Biochemist: How does an antibody grip a surface where arginines, acidic side chains and hydrophobic patches all lie close together? That is the problem posed by this site on a flavin-nucleotide-binding protein from Microbacterium.

The target sequence is: MRARDCWALLQGGGVGRLALVAVDGAPDLYPVDFTVHDGCLYVRSGPGSKLAALAARPQVAFETDGLDDGCRWSVVVRGQAARLDRDDEIEASGILDLVSSSPTPKHDFVCITPNRLSGRRFRVFPATAPQGAEQITGSPRVR

The starting Fv is: VH: QVQLVQSGPEVKKPGTSMKISCKASGFSLLSYDPQWVRQARGQRLEWIGWIHLKAGITNYAQKFQERVTITRDMSTSTAYMELSSLRSEDTAVYYCAASDFYTRSFDYWGQGTLVTVSS VL: DIQMTQSPSSLSASVGDRVTITCRASQSVDEYLNWYQQKPGRAPKLLIYAADDLQSGVPSRFSGSGSGTDFTLTISSLQPEDFATYYCQQGADGTYTFGQGTKLEIK

Folding the sequences together gives this model.
């Protein structure tokens, strides 16, 4: 799949997985809510997430998937992440529309600046999949 | 008219620093990622780095990593680039540009700022 | 870093000619490949983005093609105002690299 198709799938937001390297050098994986805004993925992590590691090791991966008209798809994003602390940026991202209005610590929010997107899509229902999923490369223009 | 406006030319001594500003006219710089590129006389375009204004996230070319700082002022929607420990080889025209978030094309370019480092 | 190599380094052609300039990346840049025109003493101007999309206000005689590592800029019928240097630029992997440029001279 082209990156513009990956971006189209990401625009819906929802739930994904954030992968990072913890302070002890081990991999960590967190379920997260996400939105897309201004070419970035805005992410809220759940309770117990250890995001302090991002200060030293900002390189991350992100994955999300879904099912659309009998086709299963997945998108993997590789990029750099930074914790957010500005209320106006968090609000502008639309991430708060995916979560309750209860008080939320600012350190639970992350912006991922994507470097590369890749995606796979394949049919699930009408037949056994004779071939692998397509890979998505490139990105759409949004303005 | 739509344009990027940069601060004026500078003449600097080796070992000092320079700082250039970049501000949009006729559009919002917040709708783009500011980029910095330089070109020495008769040479290729050389990428320096960029900033995502709202998040403050930066990335620099490895060549400049130890000497460049790219910043922004959100209240004025202005991007800045500072290069320290200047050498005669840093004599060039420095451009800012506005890059698209998704295609990463440099859609608008500033007029260029000539920085001359006297040897 | 991803290296970008343009070919040819310079080119002479006549008005009305079809001109082809190539750009090769040292590794895949997907469709993150853009083309610029630069005239002496001026800032570059975007011509083509996302490998093959024409920028608004750019004449339709300009076109781009390719993906991955091999890309082409084509001018279908060269005009006198097309005398310039042309650059490709990649934007993959959070870094940016320009080709060395192709100087186009009109005979």
């Amino acid at each position: 799949m082209r990156a513009r198709d990956c971006w189209a799938l990401l625009q819906g937001g929802g739930v994904g997985r954030l992968a990072l390297v913890a302070v002890d050098g081990a991999p960590d994986l967190y379920p997260v809510d996400f939105t897309v805004h201004d070419g970035c993925l805005y992410v809220r992590s759940g309770p117990g997430s250890k995001l302090a590691a991002l200060a030293a090791r900002p390189q991350v991966a992100f994955e999300t998937d879904g099912l659309d008209d009998g086709c299963r798809w997945s998108v993997v994003v590789r990029g750099q992440a930074a914790r957010l602390d500005r209320d106006d940026e968090i609000e502008a991202s639309g991430i708060l529309d995916l979560v309750s209005s209860s008080p939320t610590p600012k350190h639970d929010f992350v912006c991922i600046t994507p470097n590369r997107l890749s995606g796979r899509r394949f049919r699930v229902f009408p037949a056994t999949a004779p071939q692998g999923a397509e890979q998505i490369t490139g990105s759409p223009r949004v303005r | 008219q739509v344009q990027l406006v940069q601060s004026g030319p500078e003449v600097k001594k080796p070992g000092t620093s320079m700082k250039i500003s970049c501000k949009a006219s006729g559009f919002s710089l917040l709708s783009y990622d500011p980029q910095w590129v330089r070109q020495a006389r008769g040479q290729r375009l050389e990428w320096i780095g960029w900033i995502h204004l709202k998040a403050g996230i930066t990335n620099y070319a490895q060549k400049f990593q130890e000497r460049v700082t790219i910043t922004r002022d959100m209240s004025t929607s202005t991007a800045y680039m500072e290069l320290s420990s200047l050498r005669s080889e840093d004599t060039a025209v420095y451009y800012c540009a506005a890059s698209d978030f998704y295609t990463r094309s440099f859609d608008y370019w500033g007029q260029g700022t000539l920085v001359t480092v006297s040897s | 870093d991803i290296q970008m190599t343009q070919s040819p380094s310079s080119l002479s052609a006549s008005v009305g000619d079809r001109v082809t300039i190539t750009c090769r990346a040292s590794q895949s840049v997907d469709e993150y490949l853009n083309w610029y025109q630069q005239k002496p003493g001026r800032a570059p101007k975007l011509l083509i983005y996302a490998a093959d999309d024409l920028q608004s206000g750019v004449p339709s005689r300009f076109s781009g093609s390719g993906s991955g590592t091999d890309f082409t800029l084509t001018i279908s019928s060269l005009q006198p105002e097309d005398f310039a240097t042309y650059y490709c630029q990649q934007g993959a992997d959070g870094t940016y690299t320009f080709g060395q440029g192709t100087k186009l001279e009109i005979k």

Structural biologist: All the structures and outcomes here come from computation, and no affinity is measured. Numbering runs sequentially along each chain. Antibody residues carry VH or VL, and the rest belong to the target.

At the start, VL carboxylates face Arg2, Arg4 and Arg116. CDR-H3 lies over Trp7, Gly39 and Asn115, while CDR-H2 reaches Asp38, Ala82 and Glu89. Each trial is compared with the template, the best design so far.

Biochemist: Is VL aspartate 93 to glutamate predicted to be harmful or helpful?

Structural biologist: Neither, apparently, so the template stays. Both acids form a salt bridge with Arg116 from CDR-L3. Glutamate adds a backbone hydrogen bond to Asn115, and VL Glu31 and VL Asp52 gain contacts with Arg4, to no clear benefit. The flexible arginine probably accommodates either length.

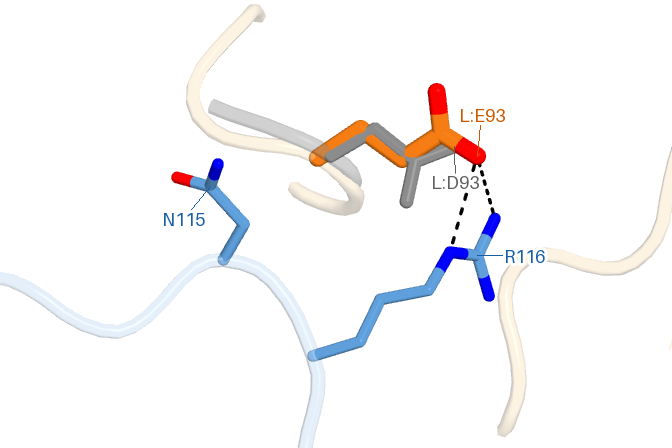
VL aspartate 93 to glutamate beside Asn115 and Arg116, with the old side chain gray, the new one orange and target residues blue. Dashes in these pictures mark polar contacts in a single prediction; the description keeps to bonds found in a majority of the models.

Biochemist: With VH glycine 56 to asparagine, should we expect a stronger binder than the template, or a weaker one?

Structural biologist: A stronger predicted binder, which becomes the template. Neither residue at this CDR-H2 position makes steady contact with the target, so the contacts don't explain the gain. Asparagine might restrict the loop's flexibility.

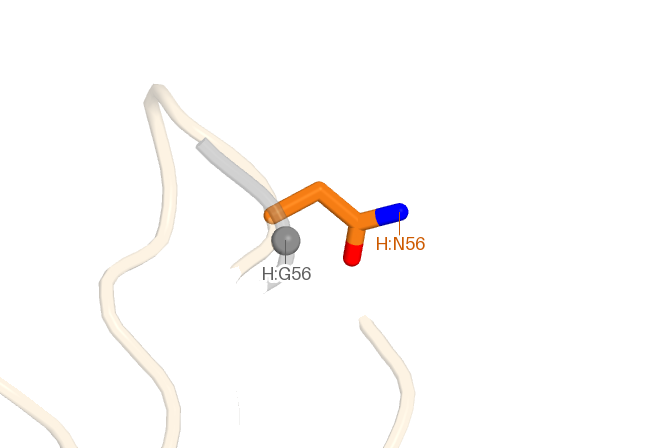
VH glycine 56 to asparagine, with no target residue near enough to draw.

Biochemist: Does VH tyrosine 102 to leucine undermine what the template does well?

Structural biologist: Yes, severely, according to the prediction, and it is dropped. The CDR-H3 tyrosine rests against Trp7 and Gly39 and hydrogen-bonds to the Gly39 backbone. With leucine, the complex cannot be modelled reliably. I infer that this patch suits a broad, flat ring better than a branched chain.

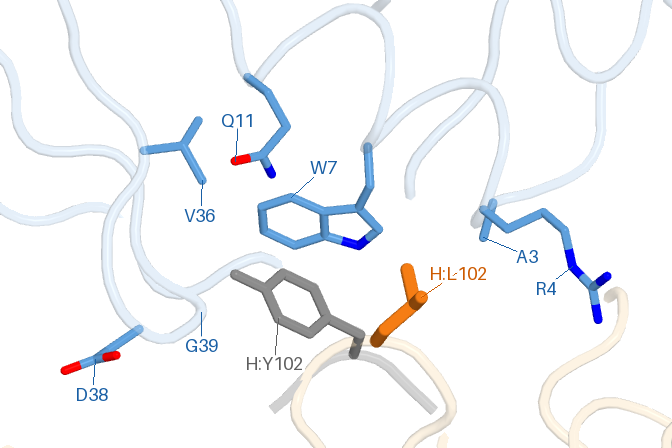
VH tyrosine 102 to leucine, with target residues including Trp7, Asp38 and Gly39.

Biochemist: Is the VH arginine 104 to histidine variant expected to bind more tightly than the template?

Structural biologist: Yes, more tightly in the model, and it carries forward. From CDR-H3, arginine hydrogen-bonds to the backbones of Pro114 and Asn115. Histidine keeps the Pro114 bond and still leans on Asn115. VL Asp30 and VL Tyr32 settle against Arg116, and VH Asn59 bonds to Gln80, although VH Tyr102 loses its Gly39 bond. A compact, mostly neutral ring may sit more comfortably near Arg116 than another positive charge does.

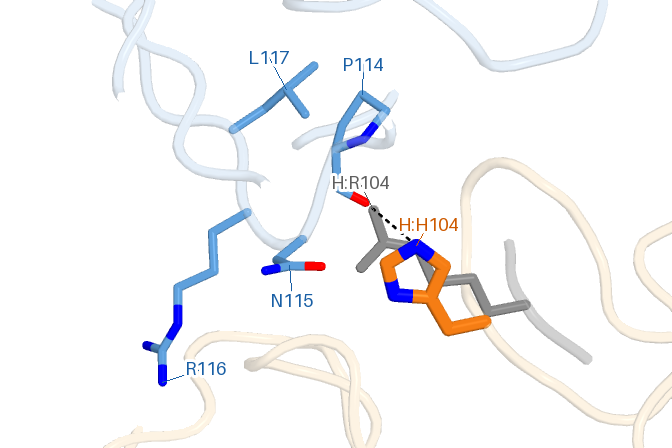
VH arginine 104 to histidine beside Pro114, Asn115 and Arg116.

Biochemist: Does VH alanine 55 to histidine come out harmful or helpful?

Structural biologist: Very harmful to predicted binding, so alanine stays. In CDR-H2, it only grazes Tyr42, Leu84, Glu89 and Cys111. Histidine presses in and hydrogen-bonds to Tyr42 and Glu89, but VH Ile57 loses Cys111 and VL Ala92 loses its backbone bond to Arg116. The larger side chain may nudge the whole Fv out of place, costing more than its new bonds repay.

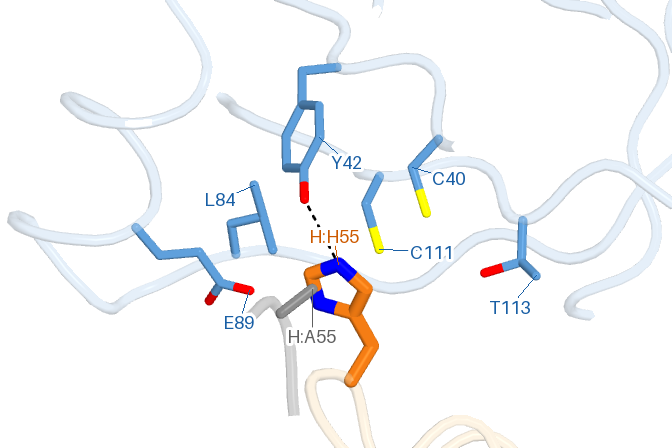
VH alanine 55 to histidine, with target residues including Tyr42, Glu89 and Cys111.

Biochemist: Take VH phenylalanine 101 to glycine together with VL glycine 94 to arginine. Stronger or weaker?

Structural biologist: Weaker, by prediction, and neither is kept. The CDR-H3 phenylalanine covers Asp38 and Gly39, which glycine hardly reaches. In CDR-L3, arginine trades a backbone bond to Asn115 for a bond to the Pro114 backbone and contact with Asn115. Losing the ring could hurt, as could adding positive charge near Arg116, but this trial cannot separate them.

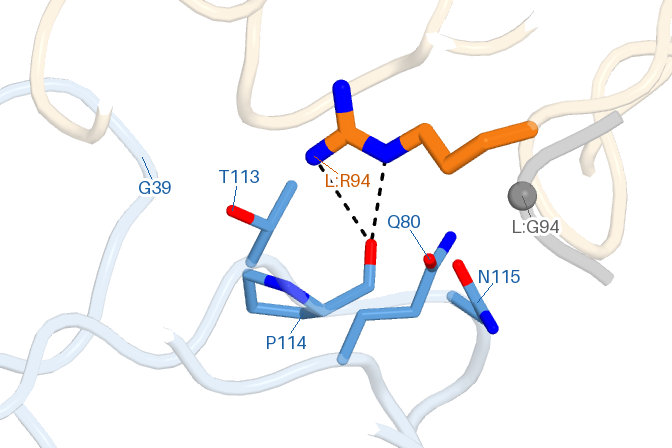
VL glycine 94 to arginine, with target residues including Pro114 and Asn115.

Biochemist: Does VL alanine 92 to leucine undermine the template's modelled grip?

Structural biologist: Yes, predicted binding falls sharply, and the template stands. This CDR-L3 alanine nestles against Arg116 and bonds to it through its backbone. Leucine keeps the contact but loses the bond. VL Ser28 also loses its bond to Arg116, and VL Asp30 no longer sits snugly against it. Extra bulk probably disturbs the polar cradle around that arginine.

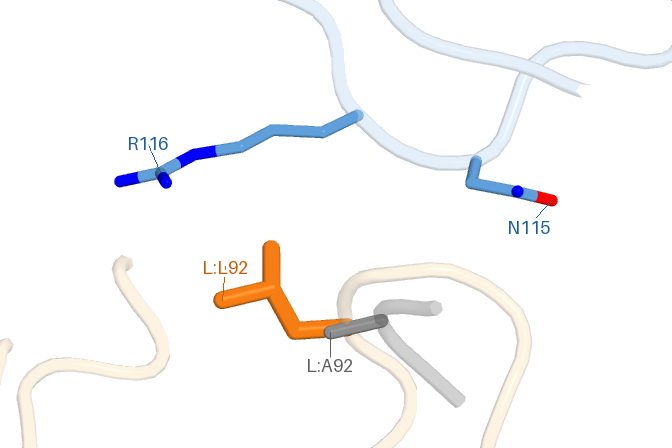
VL alanine 92 to leucine beside Asn115 and Arg116.

Biochemist: Now combine VH isoleucine 57 to glycine, VH tyrosine 102 to isoleucine, VL valine 29 to glutamine and VL alanine 92 to tryptophan. Is tighter binding expected?

Structural biologist: No, the prediction is far weaker, and all are discarded. In the template, VH Ile57 meets Ala82 and Cys111, VH Tyr102 meets Trp7 and Gly39, and both VL residues adjoin Arg116. The variant has no dependable binding arrangement to inspect. Losing the VH Tyr102 ring and enlarging VL Ala92 echo earlier setbacks, though no substitution can be singled out.

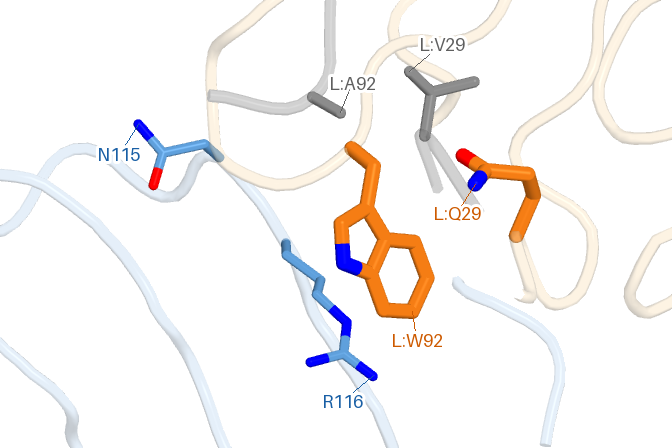
VL alanine 92 to tryptophan and VL valine 29 to glutamine near Asn115 and Arg116.

Biochemist: In VH, take serine 31 to histidine, aspartate 33 to glutamine, lysine 54 to serine and isoleucine 57 to glutamine. Harmful or helpful?

Structural biologist: Helpful, the prediction says, and this is the new template. The original CDR-H1 residues make no steady contact, whereas VH His31 hydrogen-bonds to Asp38 and VH Gln33 brushes Thr113. In CDR-H2, the lysine's salt bridge to Asp38 disappears, and serine just skims Tyr42 and Leu84. VH Gln57 keeps isoleucine's contact with Ala82 and adds a bond to the Ala81 backbone.

The Fv also shifts, bringing VH Phe101 onto Cys40 and Thr113. Histidine seems to take over as the partner for Asp38, but the credit belongs to the whole set.

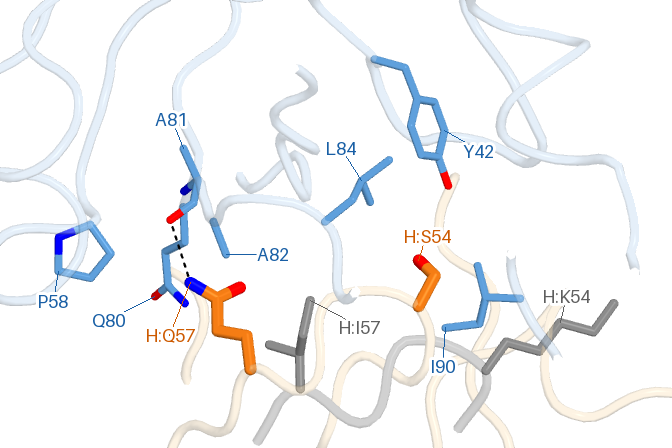
VH isoleucine 57 to glutamine and VH lysine 54 to serine, with target residues including Tyr42, Ala81, Ala82 and Leu84.

Biochemist: Which describes VH serine 54 to isoleucine with VL aspartate 52 to glutamate: a stronger binder or a weaker one?

Structural biologist: A stronger one in the model, and both carry forward. Isoleucine reaches Ile95, making a hydrophobic contact that serine lacks. In CDR-L2, glutamate keeps the salt bridge to Arg2 and also lies along that residue. Either could contribute, and the gain comes despite VH Asp73 approaching the like-charged Glu89.

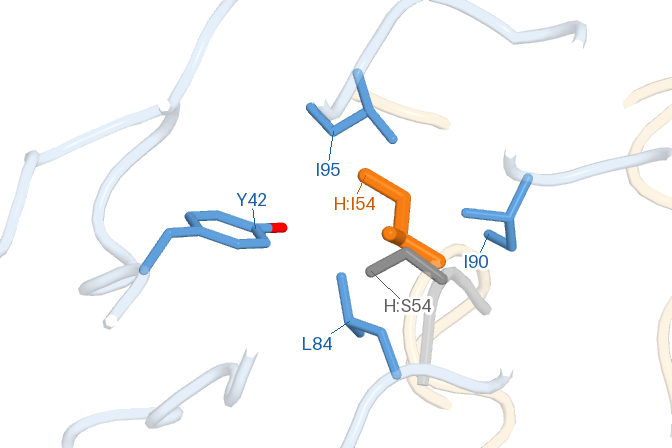
VH serine 54 to isoleucine near Tyr42, Leu84, Ile90 and Ile95.

Biochemist: Consider VH isoleucine 54 to leucine, VH tyrosine 102 to glutamate, VH histidine 104 to leucine and VL glutamate 31 to aspartate. Do they undermine the template?

Structural biologist: Yes, the predicted loss is large, and none is kept. VH Leu54 adds Tyr42 and Ile90 to the Ile95 contact, and VL Asp31 preserves the links to Arg2 and Ala3. But VH Glu102 loses the Gly39 backbone bond and brings negative charge near Asp38, while VH Leu104 cannot bond to Pro114. VL Ala92 and VL Asp93 also lose their polar links to Arg116. I suspect the CDR-H3 changes, though this trial isolates neither.

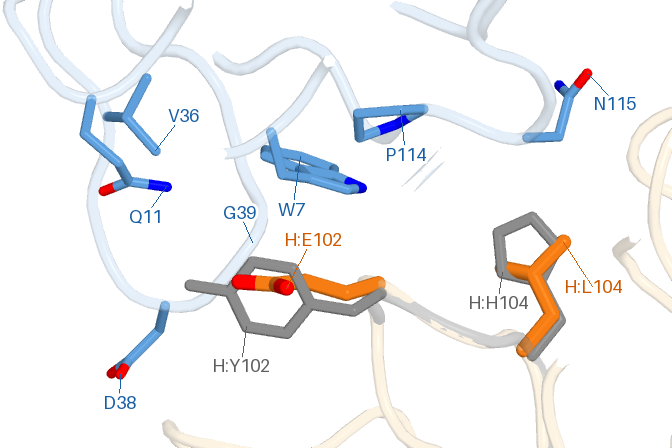
VH tyrosine 102 to glutamate and VH histidine 104 to leucine, with target residues including Trp7, Asp38, Gly39, Pro114 and Asn115.

Biochemist: Is the VL alanine 50 to glycine variant predicted to bind more tightly?

Structural biologist: No, about as tightly, so alanine remains. This CDR-L2 position bonds to Arg2 through its backbone, which glycine does too, so the methyl group seems dispensable. VH Met74 loses contact with Ile90 at no evident cost.

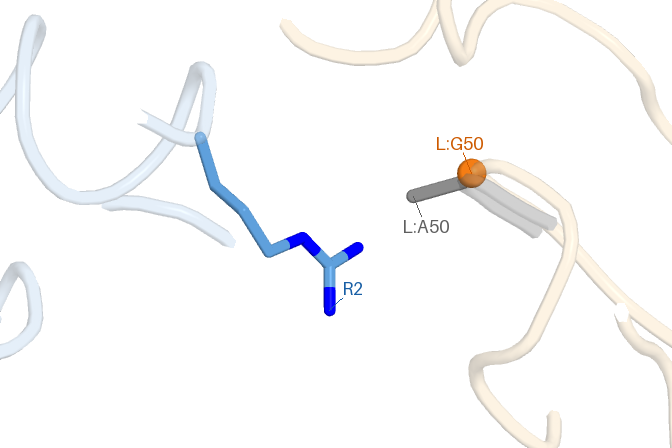
VL alanine 50 to glycine beside Arg2.

Biochemist: Is returning VL glutamate 52 to aspartate harmful or helpful?

Structural biologist: Neither, as predicted, and the template keeps glutamate. Aspartate holds the salt bridge to Arg2 with less close contact, while VL Asp53 loses its own bridge there. Since this reversal matters so little, the earlier paired gain probably comes mainly from VH Ile54.

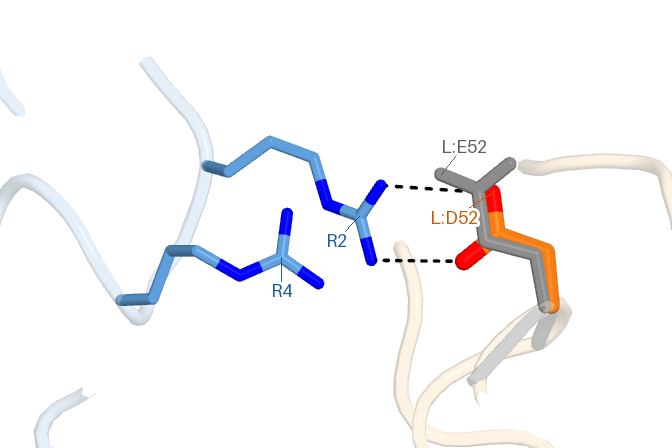
VL glutamate 52 to aspartate near Arg2 and Arg4.

Biochemist: Does VH histidine 31 to asparagine, with VH asparagine 56 to aspartate, give a stronger or a weaker binder?

Structural biologist: A weaker predicted binder, so both are set aside. Histidine lies against Asp38 and hydrogen-bonds to it, while asparagine scarcely reaches it. VH position 56, previously without steady contact, now puts a carboxylate at the edge of Glu89, and VH Ile54 slides from Ile95 toward Glu89 and Ser93. The lost bond, charge repulsion or both could be responsible.

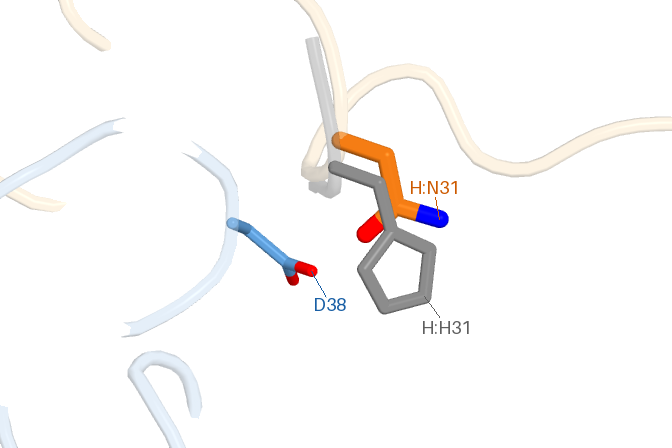
VH histidine 31 to asparagine beside Asp38.

Biochemist: Does VL glutamate 52 to glutamine undermine the template?

Structural biologist: No, it keeps pace in the prediction, and the template is unchanged. Glutamine still lies along Arg2 but cannot form the salt bridge. That charge appears optional, perhaps because VL Glu31 and VL Asp53 also pair with Arg2 in the template.

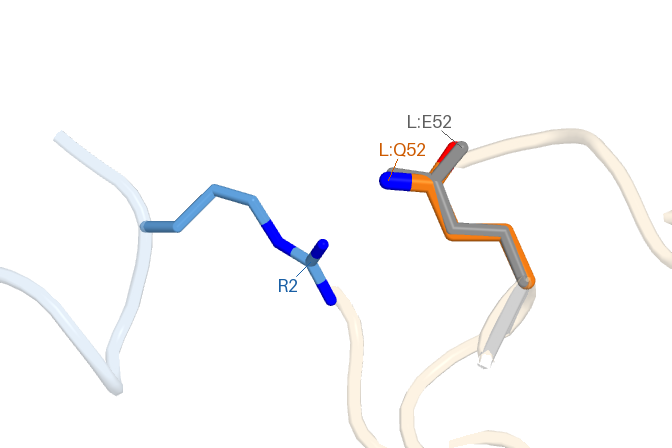
VL glutamate 52 to glutamine beside Arg2.

Biochemist: Which design is best overall?

Structural biologist: The current template, which has a confidently modelled interface and is predicted to bind far better than the start. It carries VH His31, VH Gln33, VH Ile54, VH Asn56, VH Gln57, VH His104 and VL Glu52.

Its sequence is: VH: QVQLVQSGPEVKKPGTSMKISCKASGFSLLHYQPQWVRQARGQRLEWIGWIHLIANQTNYAQKFQERVTITRDMSTSTAYMELSSLRSEDTAVYYCAASDFYTHSFDYWGQGTLVTVSS VL: DIQMTQSPSSLSASVGDRVTITCRASQSVDEYLNWYQQKPGRAPKLLIYAAEDLQSGVPSRFSGSGSGTDFTLTISSLQPEDFATYYCQQGADGTYTFGQGTKLEIK

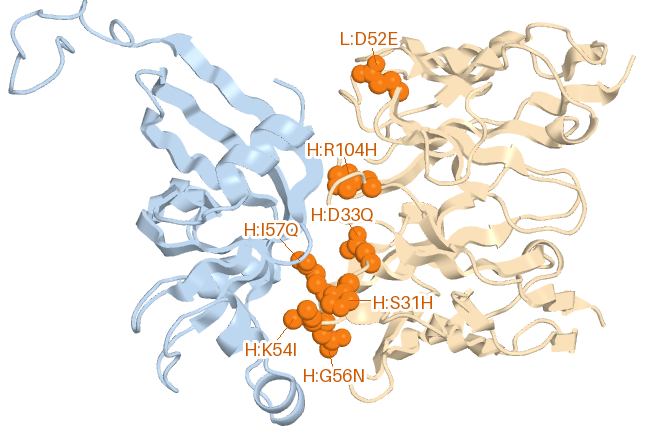
The whole final complex, with the target pale blue, the binder pale orange and side chains that differ from the start as orange spheres.

Biochemist: So what does this target want from a binder?

Structural biologist: In CDR-H3, the predictions favor tyrosine at VH 102 against Trp7 and Gly39, and histidine at VH 104 bonding to the Pro114 backbone. They also favor hydrophobic isoleucine at VH 54 facing Ile95, and asparagine over glycine at VH 56, for reasons the contacts leave open. Combined substitutions give less direct support to VH Phe101, to VH His31 at Asp38 and to VH Gln57 at the Ala81 backbone.

VL supplies carboxylates and backbone hydrogen bonds to Arg2, Arg4 and Arg116, with some latitude: either acid serves at VL 93, and VL 52 need not be charged.

The predictions disfavor removing the CDR-H3 rings and, more tentatively, adding acids near Asp38 or Glu89. They favor keeping the small alanines at VH 55 and VL 92, where the larger side chains tried cost contacts elsewhere in the interface.